The surface this binder covers is the side of a helix, largely alanine, leucine and isoleucine, together with the end of a neighbouring helix and a rim of polar loop residues. It belongs to a STAS/SEC14 domain-containing protein from Hymenobacter. The design is a 68-residue minibinder that meets this surface with its first two helices and the loop between them. All structures and outcomes here are computed rather than measured, and each difference in binding reflects how a structure prediction rates that variant's interface.

Target sequence: MQLLTTRDPSSFTLAYLPDQHVIIGRWMRPVLLGELQIHYQELLAAAIAHGNCRHWLLDVRRRRINDADAVRWFGEEFGPQLPQLLGQPVVVAYFAMVGQDVASTDPALWENIRQGSMQGAQYCYFDQESTAMAWLAQQP

Starting binder: DAEAARIARNDRRAAALLKLFRSLLKHDLITPEDAEGFLDNVARMPLSRRGRRAYDEVRREYDEYMAQ

In the starting model, the binder's first helix presents R13, L17, L20 and L24 to the target, its loop presents L29, I30 and T31, and its second helix presents D34, F38 and N41. Each mutant is made from the best design so far, called the parent, and is compared with it. Changes are always in the binder.

With N41Q, the binder is predicted to underperform the parent by a wide margin. The original asparagine, on the second helix, hydrogen bonds to the target's N52 and to the backbone of its I48. Glutamine keeps the bond to N52 but loses the backbone bond. The two side chains end in the same amide, so the likely problem is reach: a backbone has little freedom to follow a partner displaced by an extra methylene group.

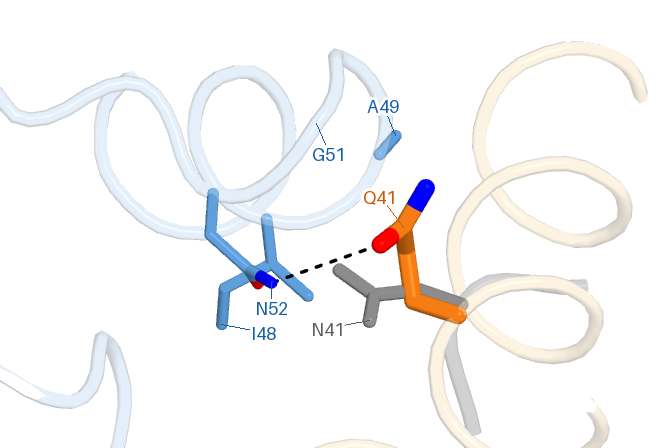
N41Q, with the old side chain in gray, the new one in orange, and target residues I48, A49, G51 and N52 in blue. Here and below, any dashes link polar atoms that lie close in one sampled model; the description keeps to bonds found in a majority of the models.

Swap in T31Q and the model gives a weaker binder. This loop position rests against the target's T5 with either side chain, so the contacts do not explain the loss. One possibility lies within the binder itself. A threonine just ahead of a helix often caps it by hydrogen bonding to exposed backbone amides, a job that glutamine does poorly.

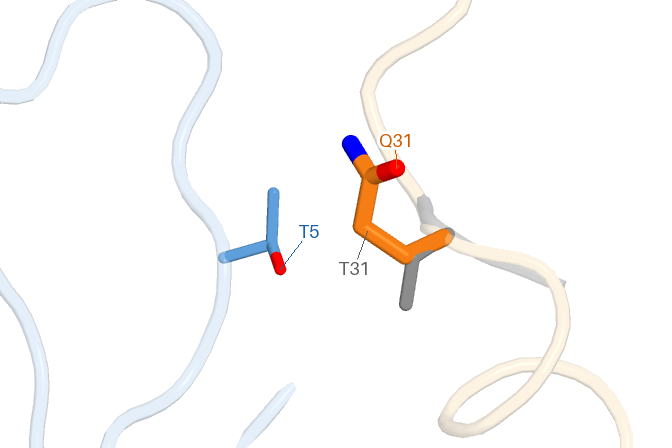
T31Q beside the target's T5.

Versus the parent, R13Y is expected to bind far worse. From the first helix, arginine hydrogen bonds to the target's N52 and to the backbone of Q84 and L85, while also lying against Q84. With tyrosine, the prediction finds no reliable placement for the binder. Arginine's long, positively charged side chain suits the carbonyls exposed at the end of a helix, and a stiff ring with a hydroxyl probably cannot reproduce that network.

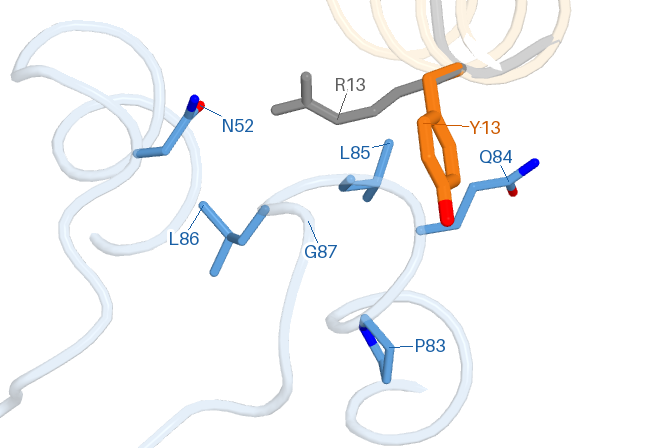
R13Y laid onto the parent's pose, with target residues N52, Q84, L85 and their neighbours.

Judged against the parent, N41L greatly diminishes predicted binding. Leucine is close to asparagine in size, but its side chain cannot hydrogen bond to the target's N52 or the I48 backbone, and the modelled complex becomes uncertain. Read alongside N41Q, this suggests that the position needs both a polar tip and a particular length.

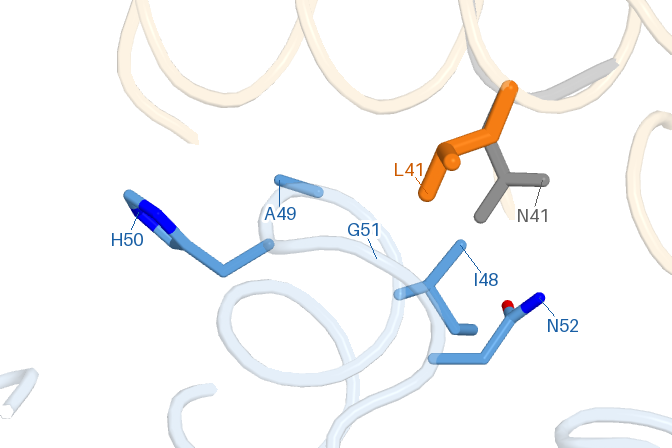
N41L superimposed on the parent's pose, beside target residues I48 through N52.

F38N sharply weakens the computed affinity for the target. Phenylalanine on the second helix sits against the target's I48, whereas asparagine makes no consistent contact, and the binder adopts a different pose. Burying nonpolar side chains together shields them from water. A small polar replacement presumably gives up that benefit, along with some of the support that holds the helix in place.

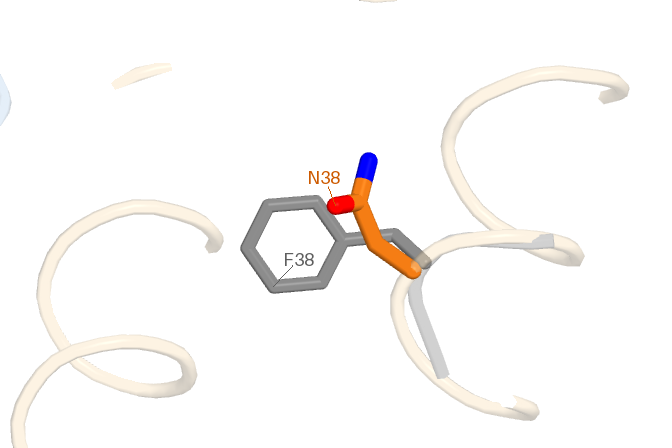
F38N, with the parent binder laid onto the mutant's pose.

F38M in the binder likely makes it much poorer than the parent. Methionine keeps the contact with the target's I48 and also reaches A45. Elsewhere, the binder's N41 settles against I48, but its D34 loses the hydrogen bond to the target's H50. Added contacts need not make a better interface, and hydrophobicity alone seems insufficient here. The flat, rigid ring may set a local geometry that a flexible chain does not maintain.

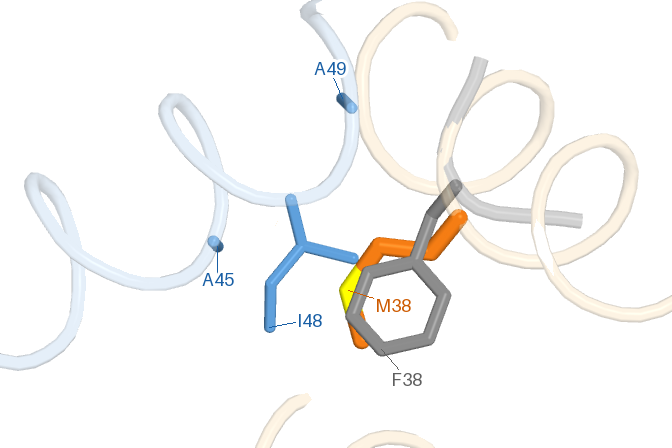
F38M with target residues A45, I48 and A49.

Carrying T31K, the binder falls short of the parent in the prediction. Lysine still touches the target's T5, as threonine and glutamine do, so again no lost contact accounts for the result. Its positive charge could be unwelcome near the target's R7. However, neutral glutamine also loses ground, which makes threonine's shape or capping ability the simpler explanation.

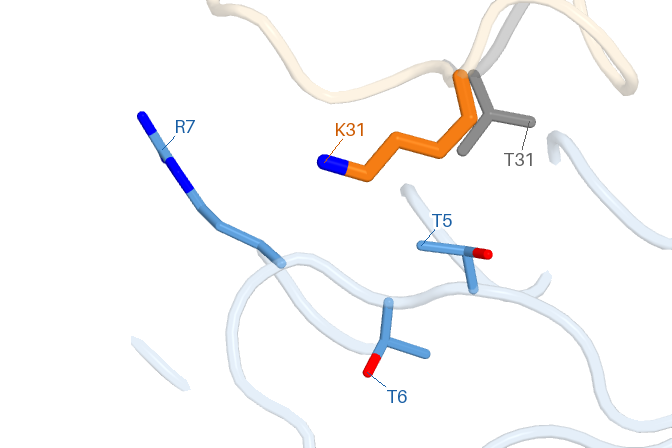
T31K with target residues T5, T6 and R7.

Swap in D28E and the design ends up a stronger predicted binder. This loop residue lies at the edge of the interface, and both aspartate and glutamate only graze the target's R7. The longer side chain may place its negative charge more favorably relative to that arginine, or may suit the loop better, but no new contact supports either idea. D28E is carried forward into the parent.

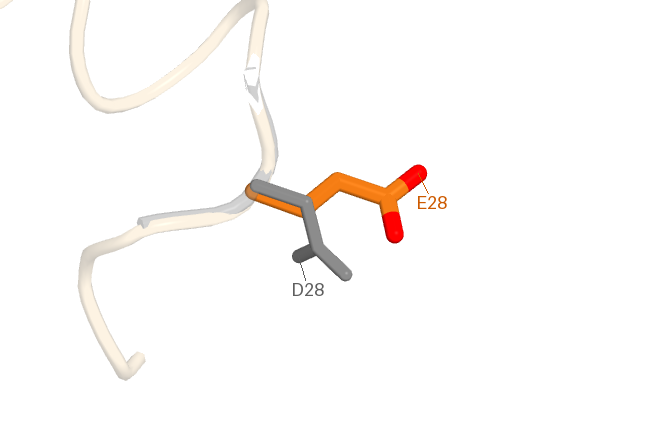
D28E in the binder's loop.

Against this new parent, L29D binds far worse in the model. The loop leucine nestles against the target's R7 and Q41, and with aspartate there is no dependable bound arrangement. An acid near an arginine can look attractive, but arginine and glutamine also have hydrocarbon stems that a leucine can cover. Aspartate probably loses that fit and is costly to remove from water, even though an acid suits the position next door.

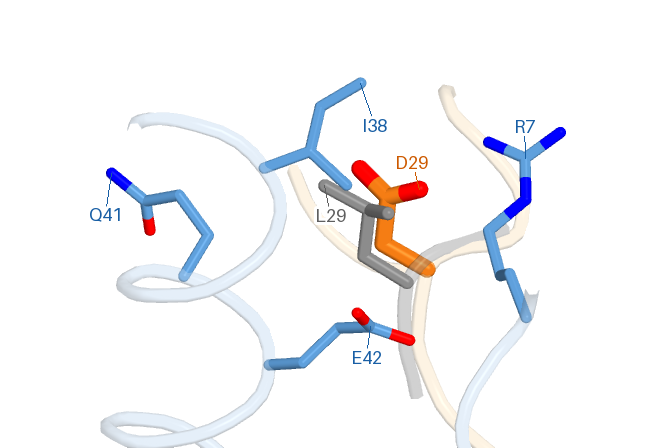
L29D placed on the parent's pose, with target residues R7, I38, Q41 and E42.

Compared with the parent, L24I reduces modelled binding. Either isomer, projecting from the first helix, contacts the target's A45, and in the mutant the binder's L29 even gains a contact with the target's E42. The contacts therefore leave the decline unexplained. Isoleucine branches closer to the backbone and favors helices less than leucine does, which may matter in a close fit.

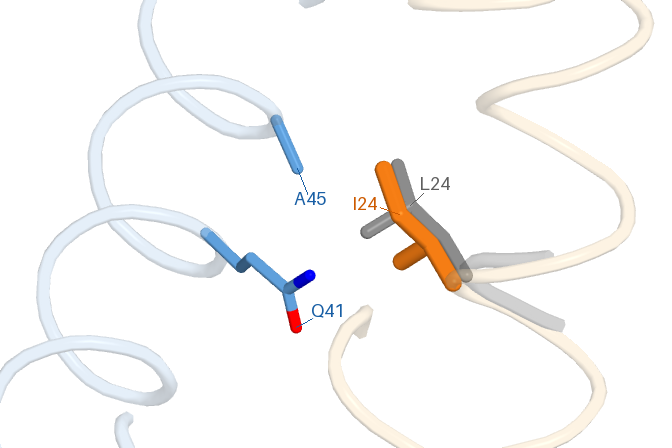
L24I with target residues Q41 and A45.

L17G is predicted to weaken affinity severely. This leucine on the first helix touches both I48 and L85 of the target, bridging the two helical parts of the site. Glycine removes the side chain altogether, and the binder can no longer be placed with confidence. A gap in the hydrophobic interface and a more flexible helix are both plausible causes, and this mutant cannot separate them.

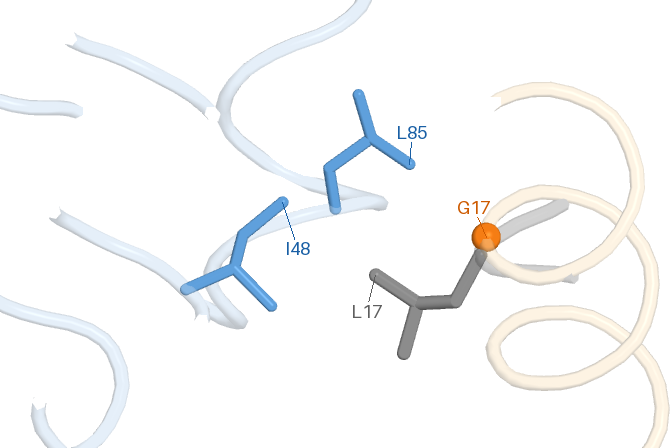
L17G overlaid on the parent's pose, with target residues I48 and L85.

With F38W, the design is likely a far poorer binder than the parent. Phenylalanine's contact with the target's I48 gives way to a complex whose geometry is uncertain. Tryptophan is aromatic too, but its larger ring system may not fit. Since asparagine and methionine also fare badly, the position appears to depend on phenylalanine's particular size and shape.

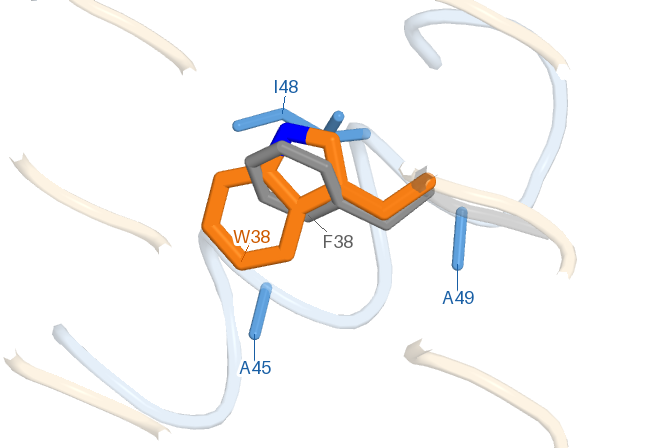
F38W near target residues A45, I48 and A49.

The D34Y mutant trails the parent badly in computed binding. In the current parent, this aspartate on the second helix lies against the target's A49, and in the starting model it also hydrogen bonds to the target's H50. Tyrosine yields no trustworthy pose. The likely reading is that a short, acidic side chain suits this spot, where a bulky neutral ring is hard to accommodate.

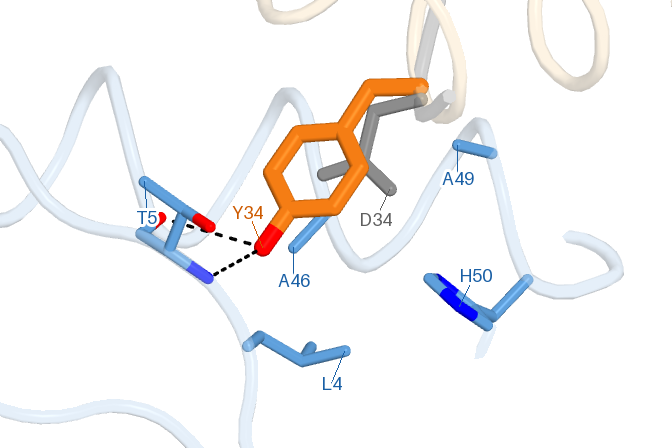
D34Y with target residues L4, T5, A46, A49 and H50.

Put in G37F and the binder comes out much weaker in the prediction. The glycine, on the second helix, only brushes the target's A49, yet with phenylalanine the model cannot settle on how the proteins meet. Little contact does not necessarily mean spare room. Glycine may be what lets the helix approach so closely, in which case a large ring would push the surfaces apart.

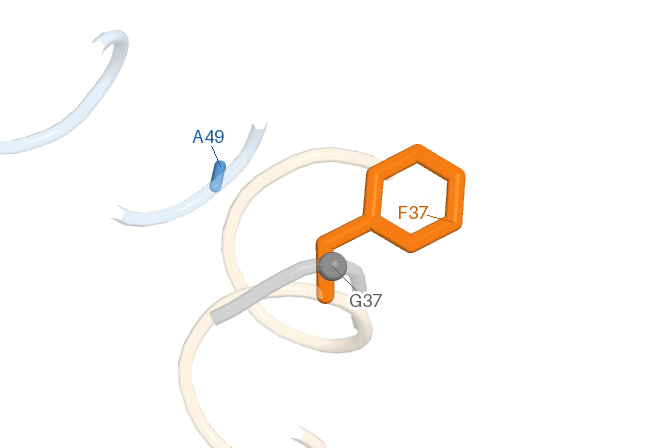
G37F beside the target's A49.

Relative to the parent, I30W is computed to bind far worse. The loop isoleucine rests on the target's A45, which the binder's L24 also contacts, and tryptophan leaves the binding mode unresolved. An alanine on a helix offers only a shallow nonpolar surface. A compact side chain can cover it, whereas tryptophan probably crowds either the target or its own neighbours.

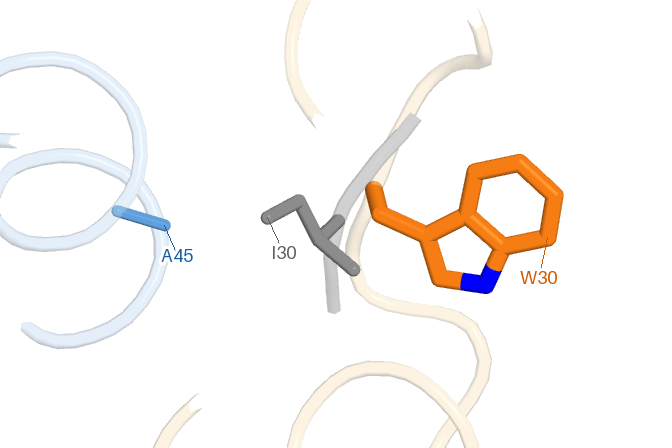
I30W beside the target's A45.

Judged against the parent, H27N confers improved predicted binding. The position lies at the end of the first helix, and histidine and asparagine alike make only glancing contact with the target's R7, so the interface offers no clear reason. Asparagine is common where a helix ends and the chain turns, and it may help shape the loop that presents L29 and I30. H27N joins D28E in the parent.

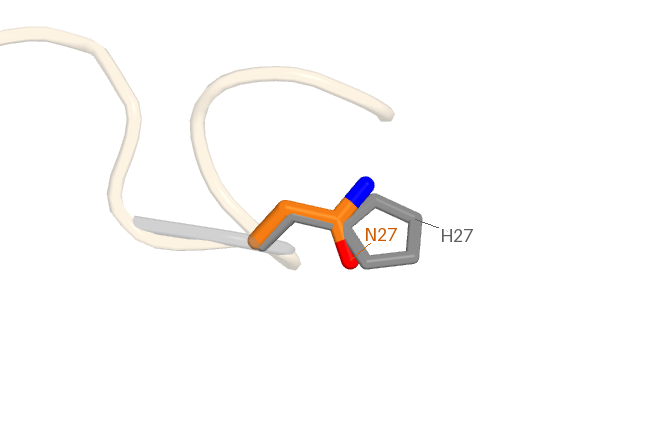
H27N in the binder's first helix.

S23R leaves the expected affinity about where it is. Serine at this position on the first helix has no persistent contact with the target, and arginine reaches just far enough to skim the target's Q41 and Q81. Such light contact from a flexible, probably exposed side chain seems to add little. The parent keeps its serine.

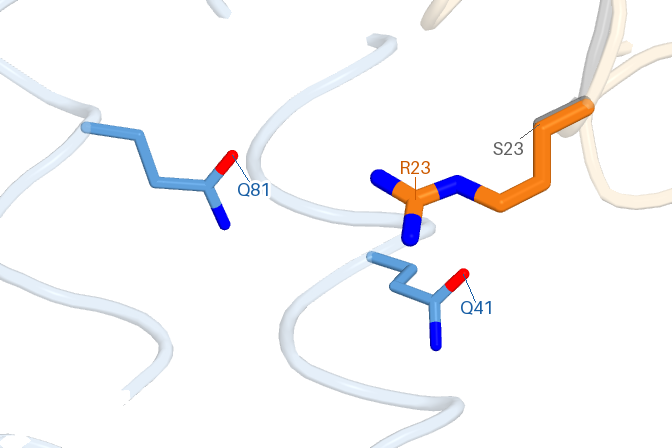
S23R with target residues Q41 and Q81.

The best design overall is D28E+H27N. It is predicted to bind far better than the starting binder, and its interface is modelled with confidence.

Final binder: DAEAARIARNDRRAAALLKLFRSLLKNELITPEDAEGFLDNVARMPLSRRGRRAYDEVRREYDEYMAQ

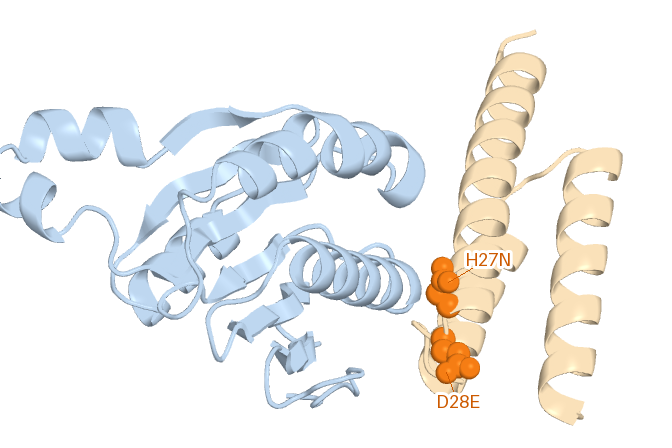
The whole final complex, with the target in pale blue, the binder in pale orange, and the changed side chains N27 and E28 as orange spheres.

For this target, the predictions favor a closely fitted nonpolar centre. The binder's L17 and F38 cover the target's I48, with L17 also reaching L85, while L24 and I30 cover the target's A45 and L29 lies against its R7 and Q41. The binder's L20 meets the target's L44 and L85, although no mutant tests it. Shape appears to count as well as hydrophobicity, since phenylalanine is preferred over methionine or tryptophan at 38, and leucine over isoleucine at 24.

Around that centre, the predictions favor polar side chains of specific reach: arginine at binder position 13 for the target's N52 and the Q84 and L85 backbone, asparagine at 41 for N52 and the I48 backbone, and aspartate at 34 beside A49 and H50. In and near the binder's loop, they prefer asparagine at 27, glutamate at 28 and threonine at 31, for reasons the contacts do not settle, while position 23 accepts serine or arginine. The changes to avoid are bulky rings at 30, 34 and 37, trading an interface hydrophobe for glycine or a small polar residue, and altering the length or chemistry of the side chains that hydrogen bond to the target's backbone.